Interviewer: The target is an acyl-CoA thioesterase from an unclassified Nocardioides, possibly just one domain, with this sequence: MSDTAPLHQLEFRLSYADTDPAGILYYAAWFPWMERLQSEWFWMNGLRQDQLAAEHGFWSVTCHTECDYLVPVGLFDHIRAELRVGRVGRRSFDMLHHLVRTEDQRLVGRGLIRVVTVTPSGESTPIPDLLRRHLDAWVQGHPLPADVSP

The starting minibinder is: HSLEEIKRKVLEVAANRMFGNPIFSGLSSELADKLAKMFFRIKVFQDPDNDDHLRVVVTVNFEPFKKFFKLARERRQ

Folding the sequences together gives this model.
Amino acid sequence: MSDTAPLHQLEFRLSYADTDPAGILYYAAWFPWMERLQSEWFWMNGLRQDQLAAEHGFWSVTCHTECDYLVPVGLFDHIRAELRVGRVGRRSFDMLHHLVRTEDQRLVGRGLIRVVTVTPSGESTPIPDLLRRHLDAWVQGHPLPADVSP
Amino acid sequence: HSLEEIKRKVLEVAANRMFGNPIFSGLSSELADKLAKMFFRIKVFQDPDNDDHLRVVVTVNFEPFKKFFKLARERRQ
């Protein structure tokens, strides 16, 4: 959709872990890759999802996911997974995923993951400032640098 | 590959990702499966004009999740 640089990306080659025995992508294969990409971005910015409550007083919870499987892919196709920010609300935000086959630069998958920020007791809460700053900066075209490399 | 197989596999992946959160650690696989069926609604849409295009939508039902989140938190203390 957008020509803007992604918030983060990773590349991988499809393997037997992603396909059925005939080498065809099994129907849930994009979900683990999208989650990995998103989790890596959080980790790179000091927002380790296993430590958010203790260090920052909130949890992130996925409340909605959409995933489009647009083009069949197979064993050993090379994929670039790109992460972008979509809607940023008061208590939730959308992360957008594009999966591109690098051999022909074709969009083969697309995802939307809606995240809600919650208190340690499970009540929704406004997106904490440290997270909101990263989301807003990217939306405004001035992404903040990561704390560490992947 | 039936729609039900697609839904089952997506449910397993979604549950594994949600229940990997440390507040949910210690759940048996049977309990995790039962809770995933309570928490998630999965819809699969196939484009009638393009057999290759599939959309999977997973939505979380927050009412039971909120109750479970509080119980899981209390158990870890």

Where do they meet?

Designer: The binder's second strand pairs with target residues C63 to Y69. Its first helix lies against the target's helical stretch from Y27 to E35, and its third helix sits by target W59 and the loop around G122. These complexes are modelled, and every binding outcome is a prediction drawn from them rather than a measurement.

Interviewer: Each mutant is compared with the parent, the best design so far. What does T59V do?

Designer: Predicted binding is about the same, so the parent stays. On the binder's strand, threonine hydrogen-bonds to target H64. Valine has no hydroxyl and only grazes C63 and H64, which suggests that bond is dispensable.

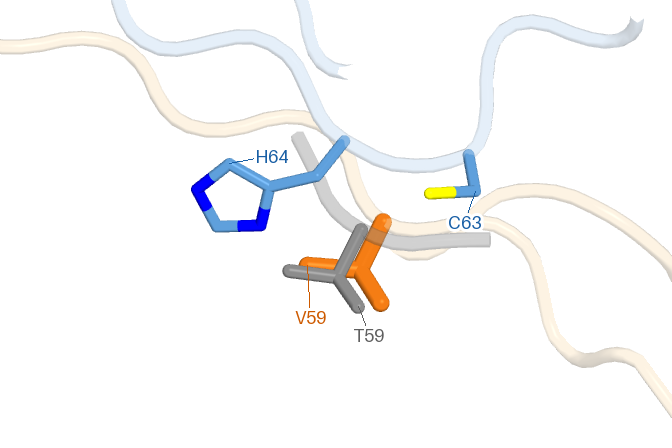
T59V beside target C63 and H64, with the old side chain gray, the new one orange and target residues blue. Dashes in these pictures mark polar contacts in a single prediction; the description keeps to bonds found in a majority of the models.

Interviewer: And R17M, in the first helix?

Designer: Predicted affinity increases, and this becomes the parent. Arginine rests against target E35, while methionine also reaches F31 and P32. A flexible, nonpolar chain probably suits those rings better than a charged one. The binder's N-terminal end gains contact with target I24, though binder V13 and V56 lose F31.

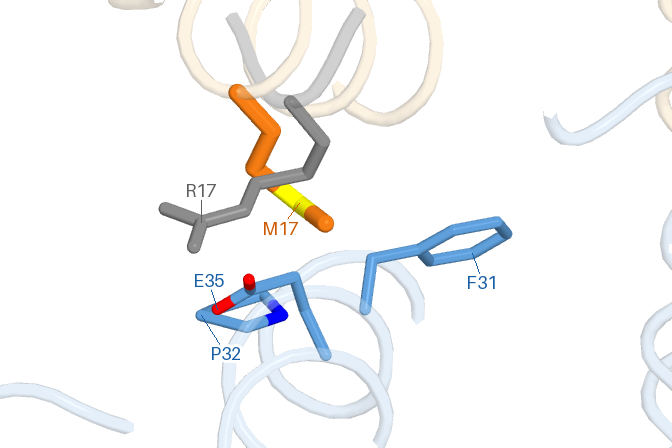
R17M with target F31, P32 and E35.

Interviewer: What about L54I+K66L?

Designer: The modelled interface improves, and both carry forward. On the strand, isoleucine keeps leucine's contacts with target Y27 and Y69, and its branched shape generally favors strands. In the third helix, position 66 trades a salt bridge with target E123 for nonpolar contact with G122. Either mutation could be responsible.

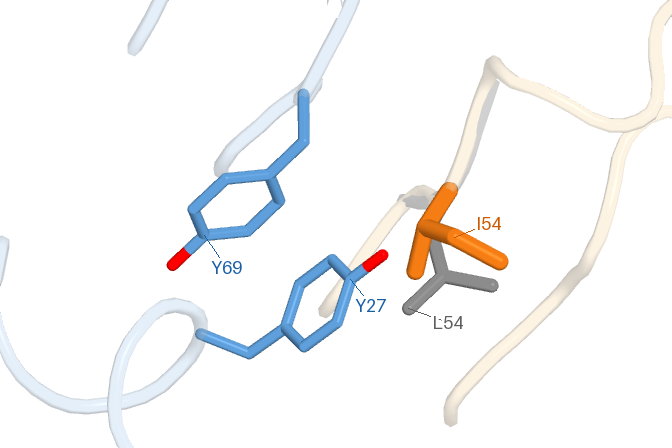
L54I with target Y27 and Y69.

Interviewer: How does I6F fare?

Designer: It is expected to hurt, so isoleucine stays. From the first helix, isoleucine touches target I24 and Y27, but phenylalanine keeps only Y27. Binder H1 also loses target I24, and binder V10 loses A28, so the bulky ring may disturb how the helix sits.

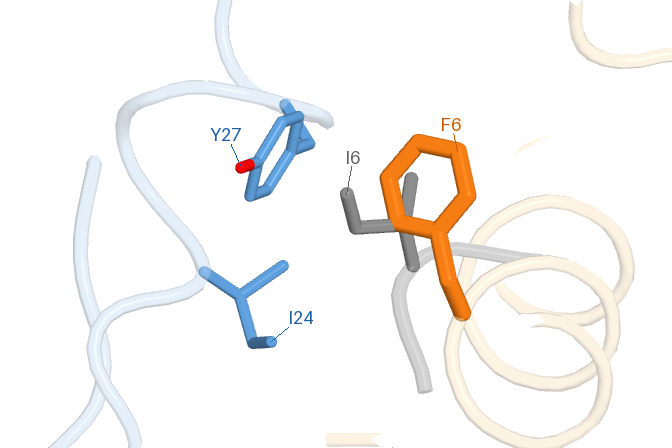
I6F with target I24 and Y27.

Interviewer: And H1T, at the N-terminus?

Designer: Predicted affinity hardly moves, and the parent stands. Histidine touches target I24 and hydrogen-bonds to the backbone of A22, whereas threonine makes no lasting contact. Those terminal contacts may matter little, or small gains elsewhere, including binder R73 bonding to target P120's backbone, may compensate.

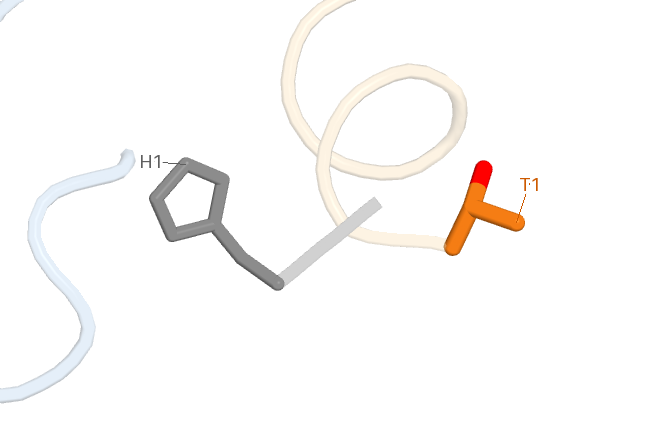
H1T, with the old binder overlaid on the new pose and no target residue near enough to draw.

Interviewer: What happens with A14L+V56T+F62M?

Designer: Predicted binding is stronger, giving a new parent. In the first helix, leucine reaches target F31, where alanine had no steady contact. On the strand, threonine keeps valine's shape and packing against target Y69 while adding a hydrogen bond to it. In the third helix, methionine lies on target V61 and C63, whereas phenylalanine lay on V116 and V118. Each is plausible, but their contributions can't be separated.

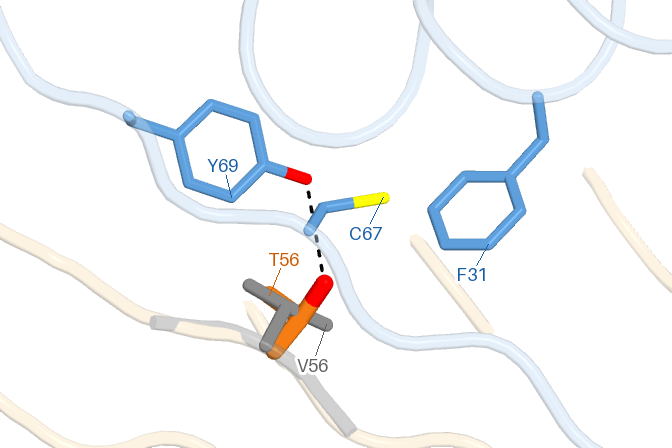
V56T with target F31, C67 and Y69.

Interviewer: What does V13T+V60S do?

Designer: The modelled interface deteriorates sharply, and the mutant is dropped. Both put a hydroxyl in place of nonpolar material. In the first helix, T13 still touches target A28 and P32, and on the strand, S60 still pairs with target C63. However, binder T56 and T59 lose their hydrogen bonds to target Y69 and H64.

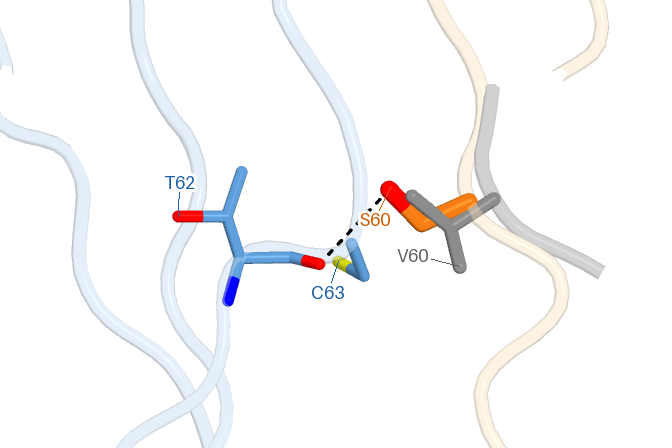
V60S with target T62 and C63.

Interviewer: And V60S alone?

Designer: Predicted binding is again far weaker, so valine stays. Serine keeps the contacts with target C63 and even adds a hydrogen bond to T62's backbone, so the contacts don't explain the drop. I infer that valine's nonpolar bulk or strand preference matters. This mutation could account for the previous result, leaving V13T's effect unknown.

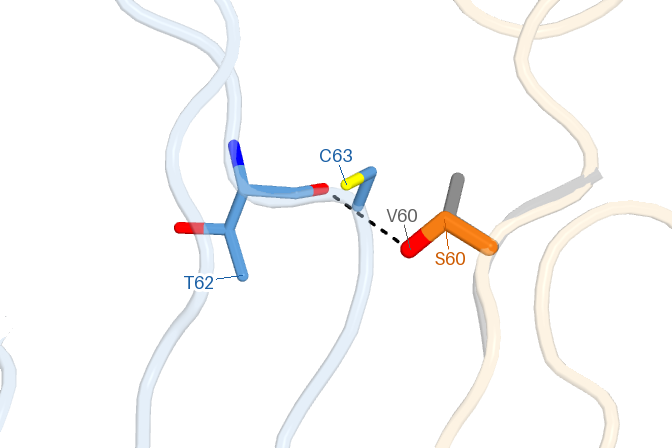
V60S alone, with target T62 and C63.

Interviewer: What about H1P+G26V?

Designer: The pair is predicted to impair binding and isn't kept. In this parent, histidine touches target G23, I24 and Y27 and hydrogen-bonds to G23's backbone. Proline merely brushes them, and binder I6 loses target I24. Loop position 26 has no steady target contact either way, though replacing glycine could strain the loop. Since H1T was tolerated earlier, losing histidine may not be the cause.

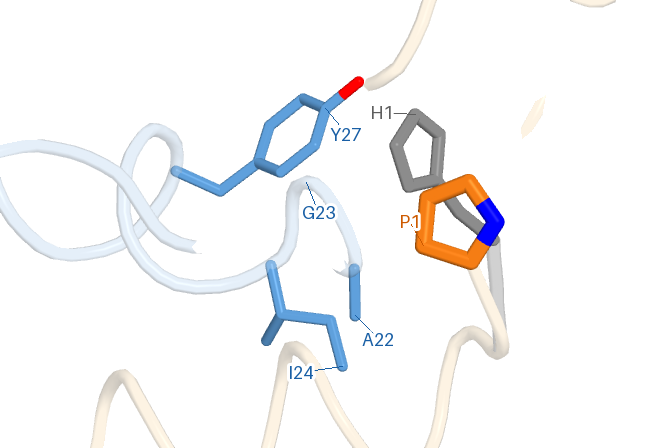
H1P with target A22, G23, I24 and Y27.

Interviewer: How does T56S+V58P+R73M compare?

Designer: Predicted affinity decreases, so the parent remains. Serine keeps the hydrogen bond to target Y69 but loses the packing. Proline retains contact with target F31 and a backbone bond to T65, yet it lacks an amide hydrogen and generally fits strands poorly. In the third helix, methionine touches target W59 as arginine does. I suspect the strand mutations, though neither is isolated.

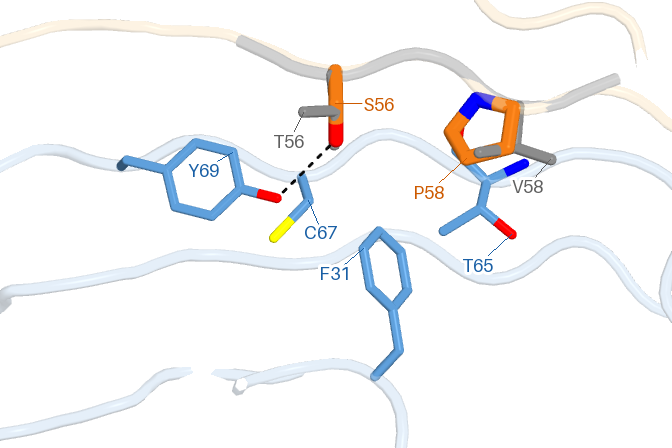
T56S+V58P with target F31, T65, C67 and Y69.

Interviewer: And H53Y+L66K?

Designer: That is expected to hurt considerably, and neither is kept. In the loop before the strand, tyrosine preserves histidine's hydrogen bond to target D68 and contact with L70. It also leans on D68, which binder R55 stops packing against. Lysine keeps target G122 but loses leucine's contact with W59, perhaps because a charge suits that nonpolar surface poorly.

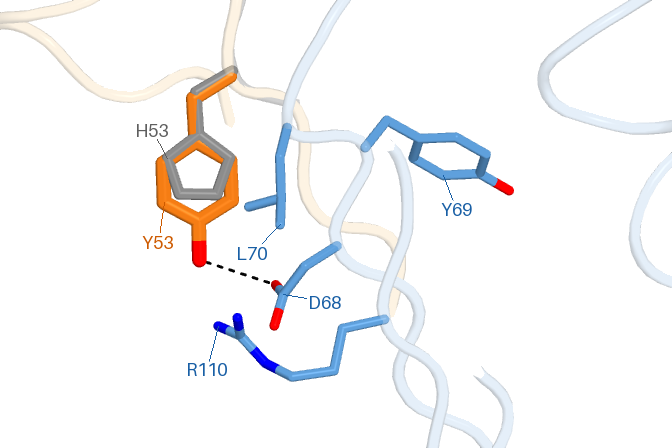
H53Y with target D68, Y69, L70 and R110.

Interviewer: What does L14F do?

Designer: Predicted binding is weaker, so leucine stays. Both side chains touch target F31, and only binder H1's bond to target G23 disappears. That explains little, but the larger, stiffer ring may fit less comfortably.

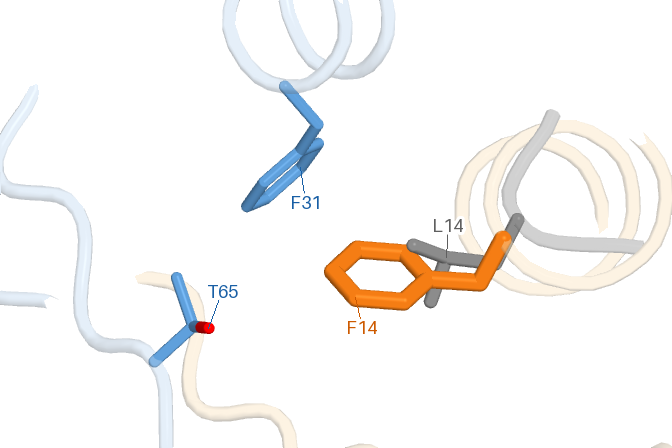
L14F with target F31 and T65.

Interviewer: What about K9Q+S28T+L66K?

Designer: Predicted affinity falls steeply, and the parent is unchanged. In the first helix, lysine's long chain lies across target I24, L25 and A28, while glutamine touches only Y26. Loop position 28 makes no steady contact in either form. K66 regains the salt bridge with target E123 but gives up W59 and G122. Both mutants containing L66K fare badly, which casts suspicion on it without isolating it.

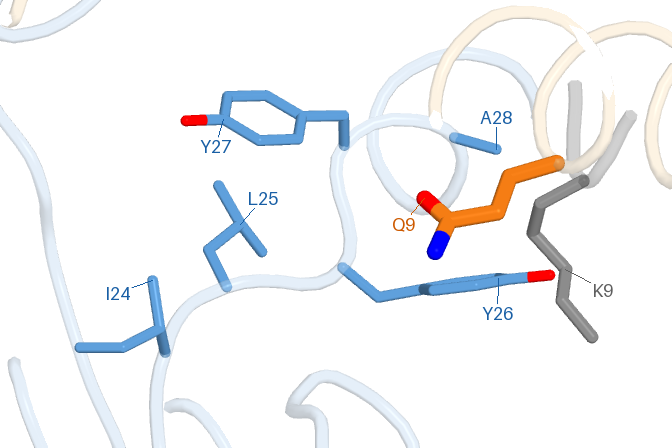
K9Q with target I24, L25, Y26, Y27 and A28.

Interviewer: And T59N?

Designer: Predicted binding is essentially level, so the parent keeps threonine. Asparagine also hydrogen-bonds to target H64, while binder V57 loses contact with E66. Together with T59V, this suggests a tolerant position.

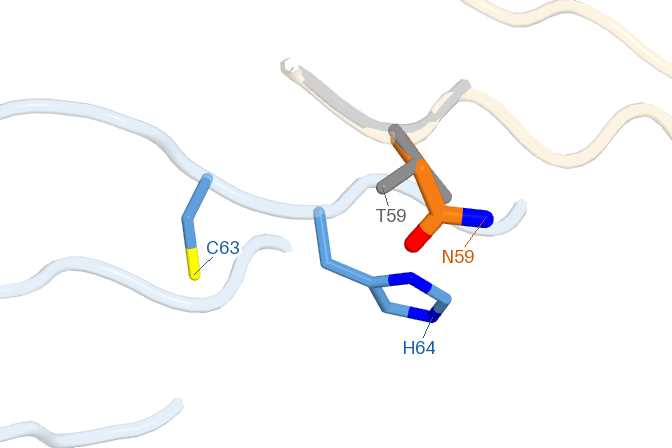
T59N with target C63 and H64.

Interviewer: How does E5T+T56A+K70M fare?

Designer: The modelled interface is about as good as before, and the parent holds. In the first helix, threonine touches target I24 as glutamate does. Alanine keeps the backbone pairing with target C67 but loses both the hydrogen bond and packing with Y69. In the third helix, methionine settles on target W59, which lysine only skims. Either the Y69 contacts are dispensable or a gain offsets them.

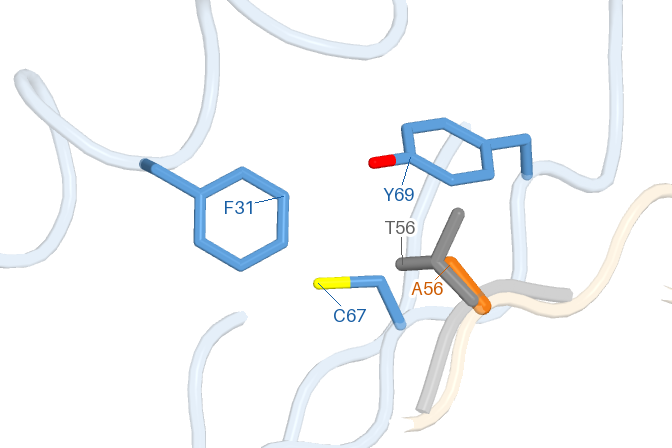
T56A with target F31, C67 and Y69.

Interviewer: What happens with D52S+L66Q+R73K?

Designer: It is predicted to impair binding and is set aside. In the loop, serine keeps aspartate's contact with target P72. Glutamine hydrogen-bonds to target G122's backbone but loses W59, and K73 loses arginine's contact with W59 too. Uncovering that tryptophan may be the cost.

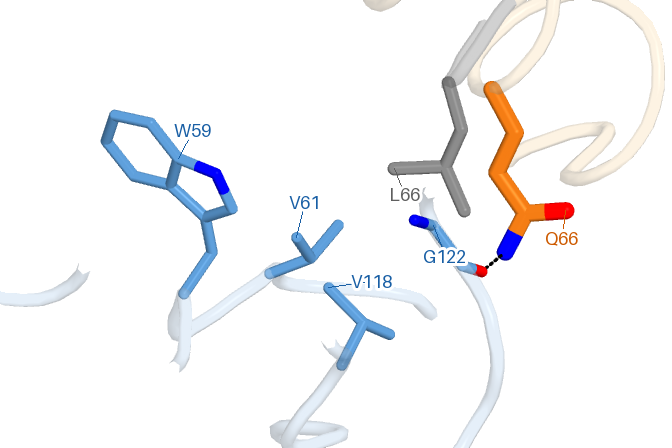
L66Q with target W59, V61, V118 and G122.

Interviewer: And I23P+T59N+R73N?

Designer: It is expected to help, and becomes the parent. Loop position 23 has no steady target contact before or after, though proline could stiffen the loop. N59 keeps the bond to target H64, and N73 keeps contact with W59. Binder K70 gains target S121, while binder V57 loses E66. T59N alone was neutral, pointing to the other mutations or the combination, but the contacts offer no clear explanation.

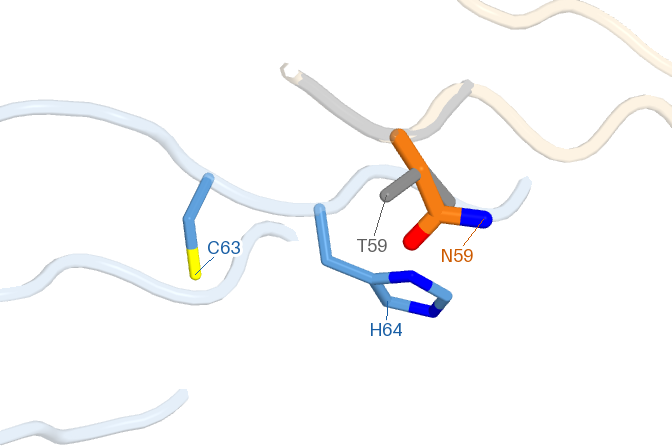
T59N, within the triple mutant, with target C63 and H64.

Interviewer: Which design is best overall?

Designer: That one, with much stronger predicted binding than the start and a confidently modelled interface. It carries A14L+R17M+I23P+L54I+V56T+T59N+F62M+K66L+R73N, and its sequence is: HSLEEIKRKVLEVLANMMFGNPPFSGLSSELADKLAKMFFRIKVFQDPDNDDHIRTVVNVNMEPFLKFFKLANERRQ

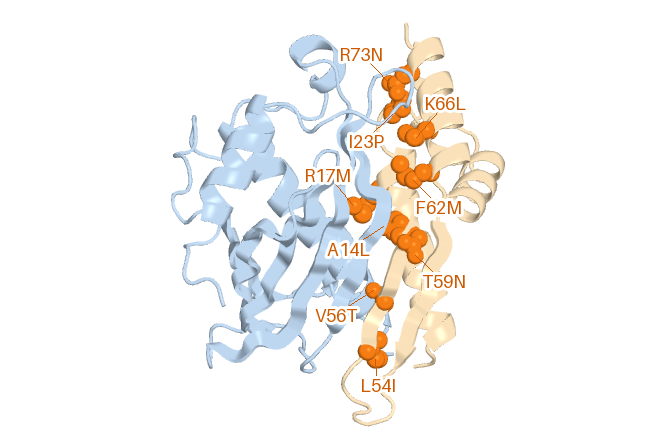
The whole final complex, target pale blue and binder pale orange, with side chains that differ from the start as orange spheres.

Interviewer: So what does this target want from a binder?

Designer: The predictions favor a paired strand flanked by nonpolar packing. Binder I54, T56, V58 and V60 make backbone bonds to target Y69, C67, T65 and C63, while binder R55 forms salt bridges with target E66 and D68. Valine at binder position 60 is strongly preferred to serine, whereas 59 accepts threonine, valine or asparagine.

In the first helix, they favor methionine at 17 and leucine at 14 against target F31, and isoleucine at 6 against target I24 and Y27. Phenylalanine at 6 or 14 is best avoided.

On less direct evidence, they favor binder M62 against target V61 and C63, binder L66 near target V118 and G122, and continued cover over target W59. They also argue tentatively against lysine or glutamine at binder position 66 and proline within the strand. An added hydrogen bond or salt bridge is no guarantee of better predicted binding, especially when it comes at the expense of a nonpolar side chain.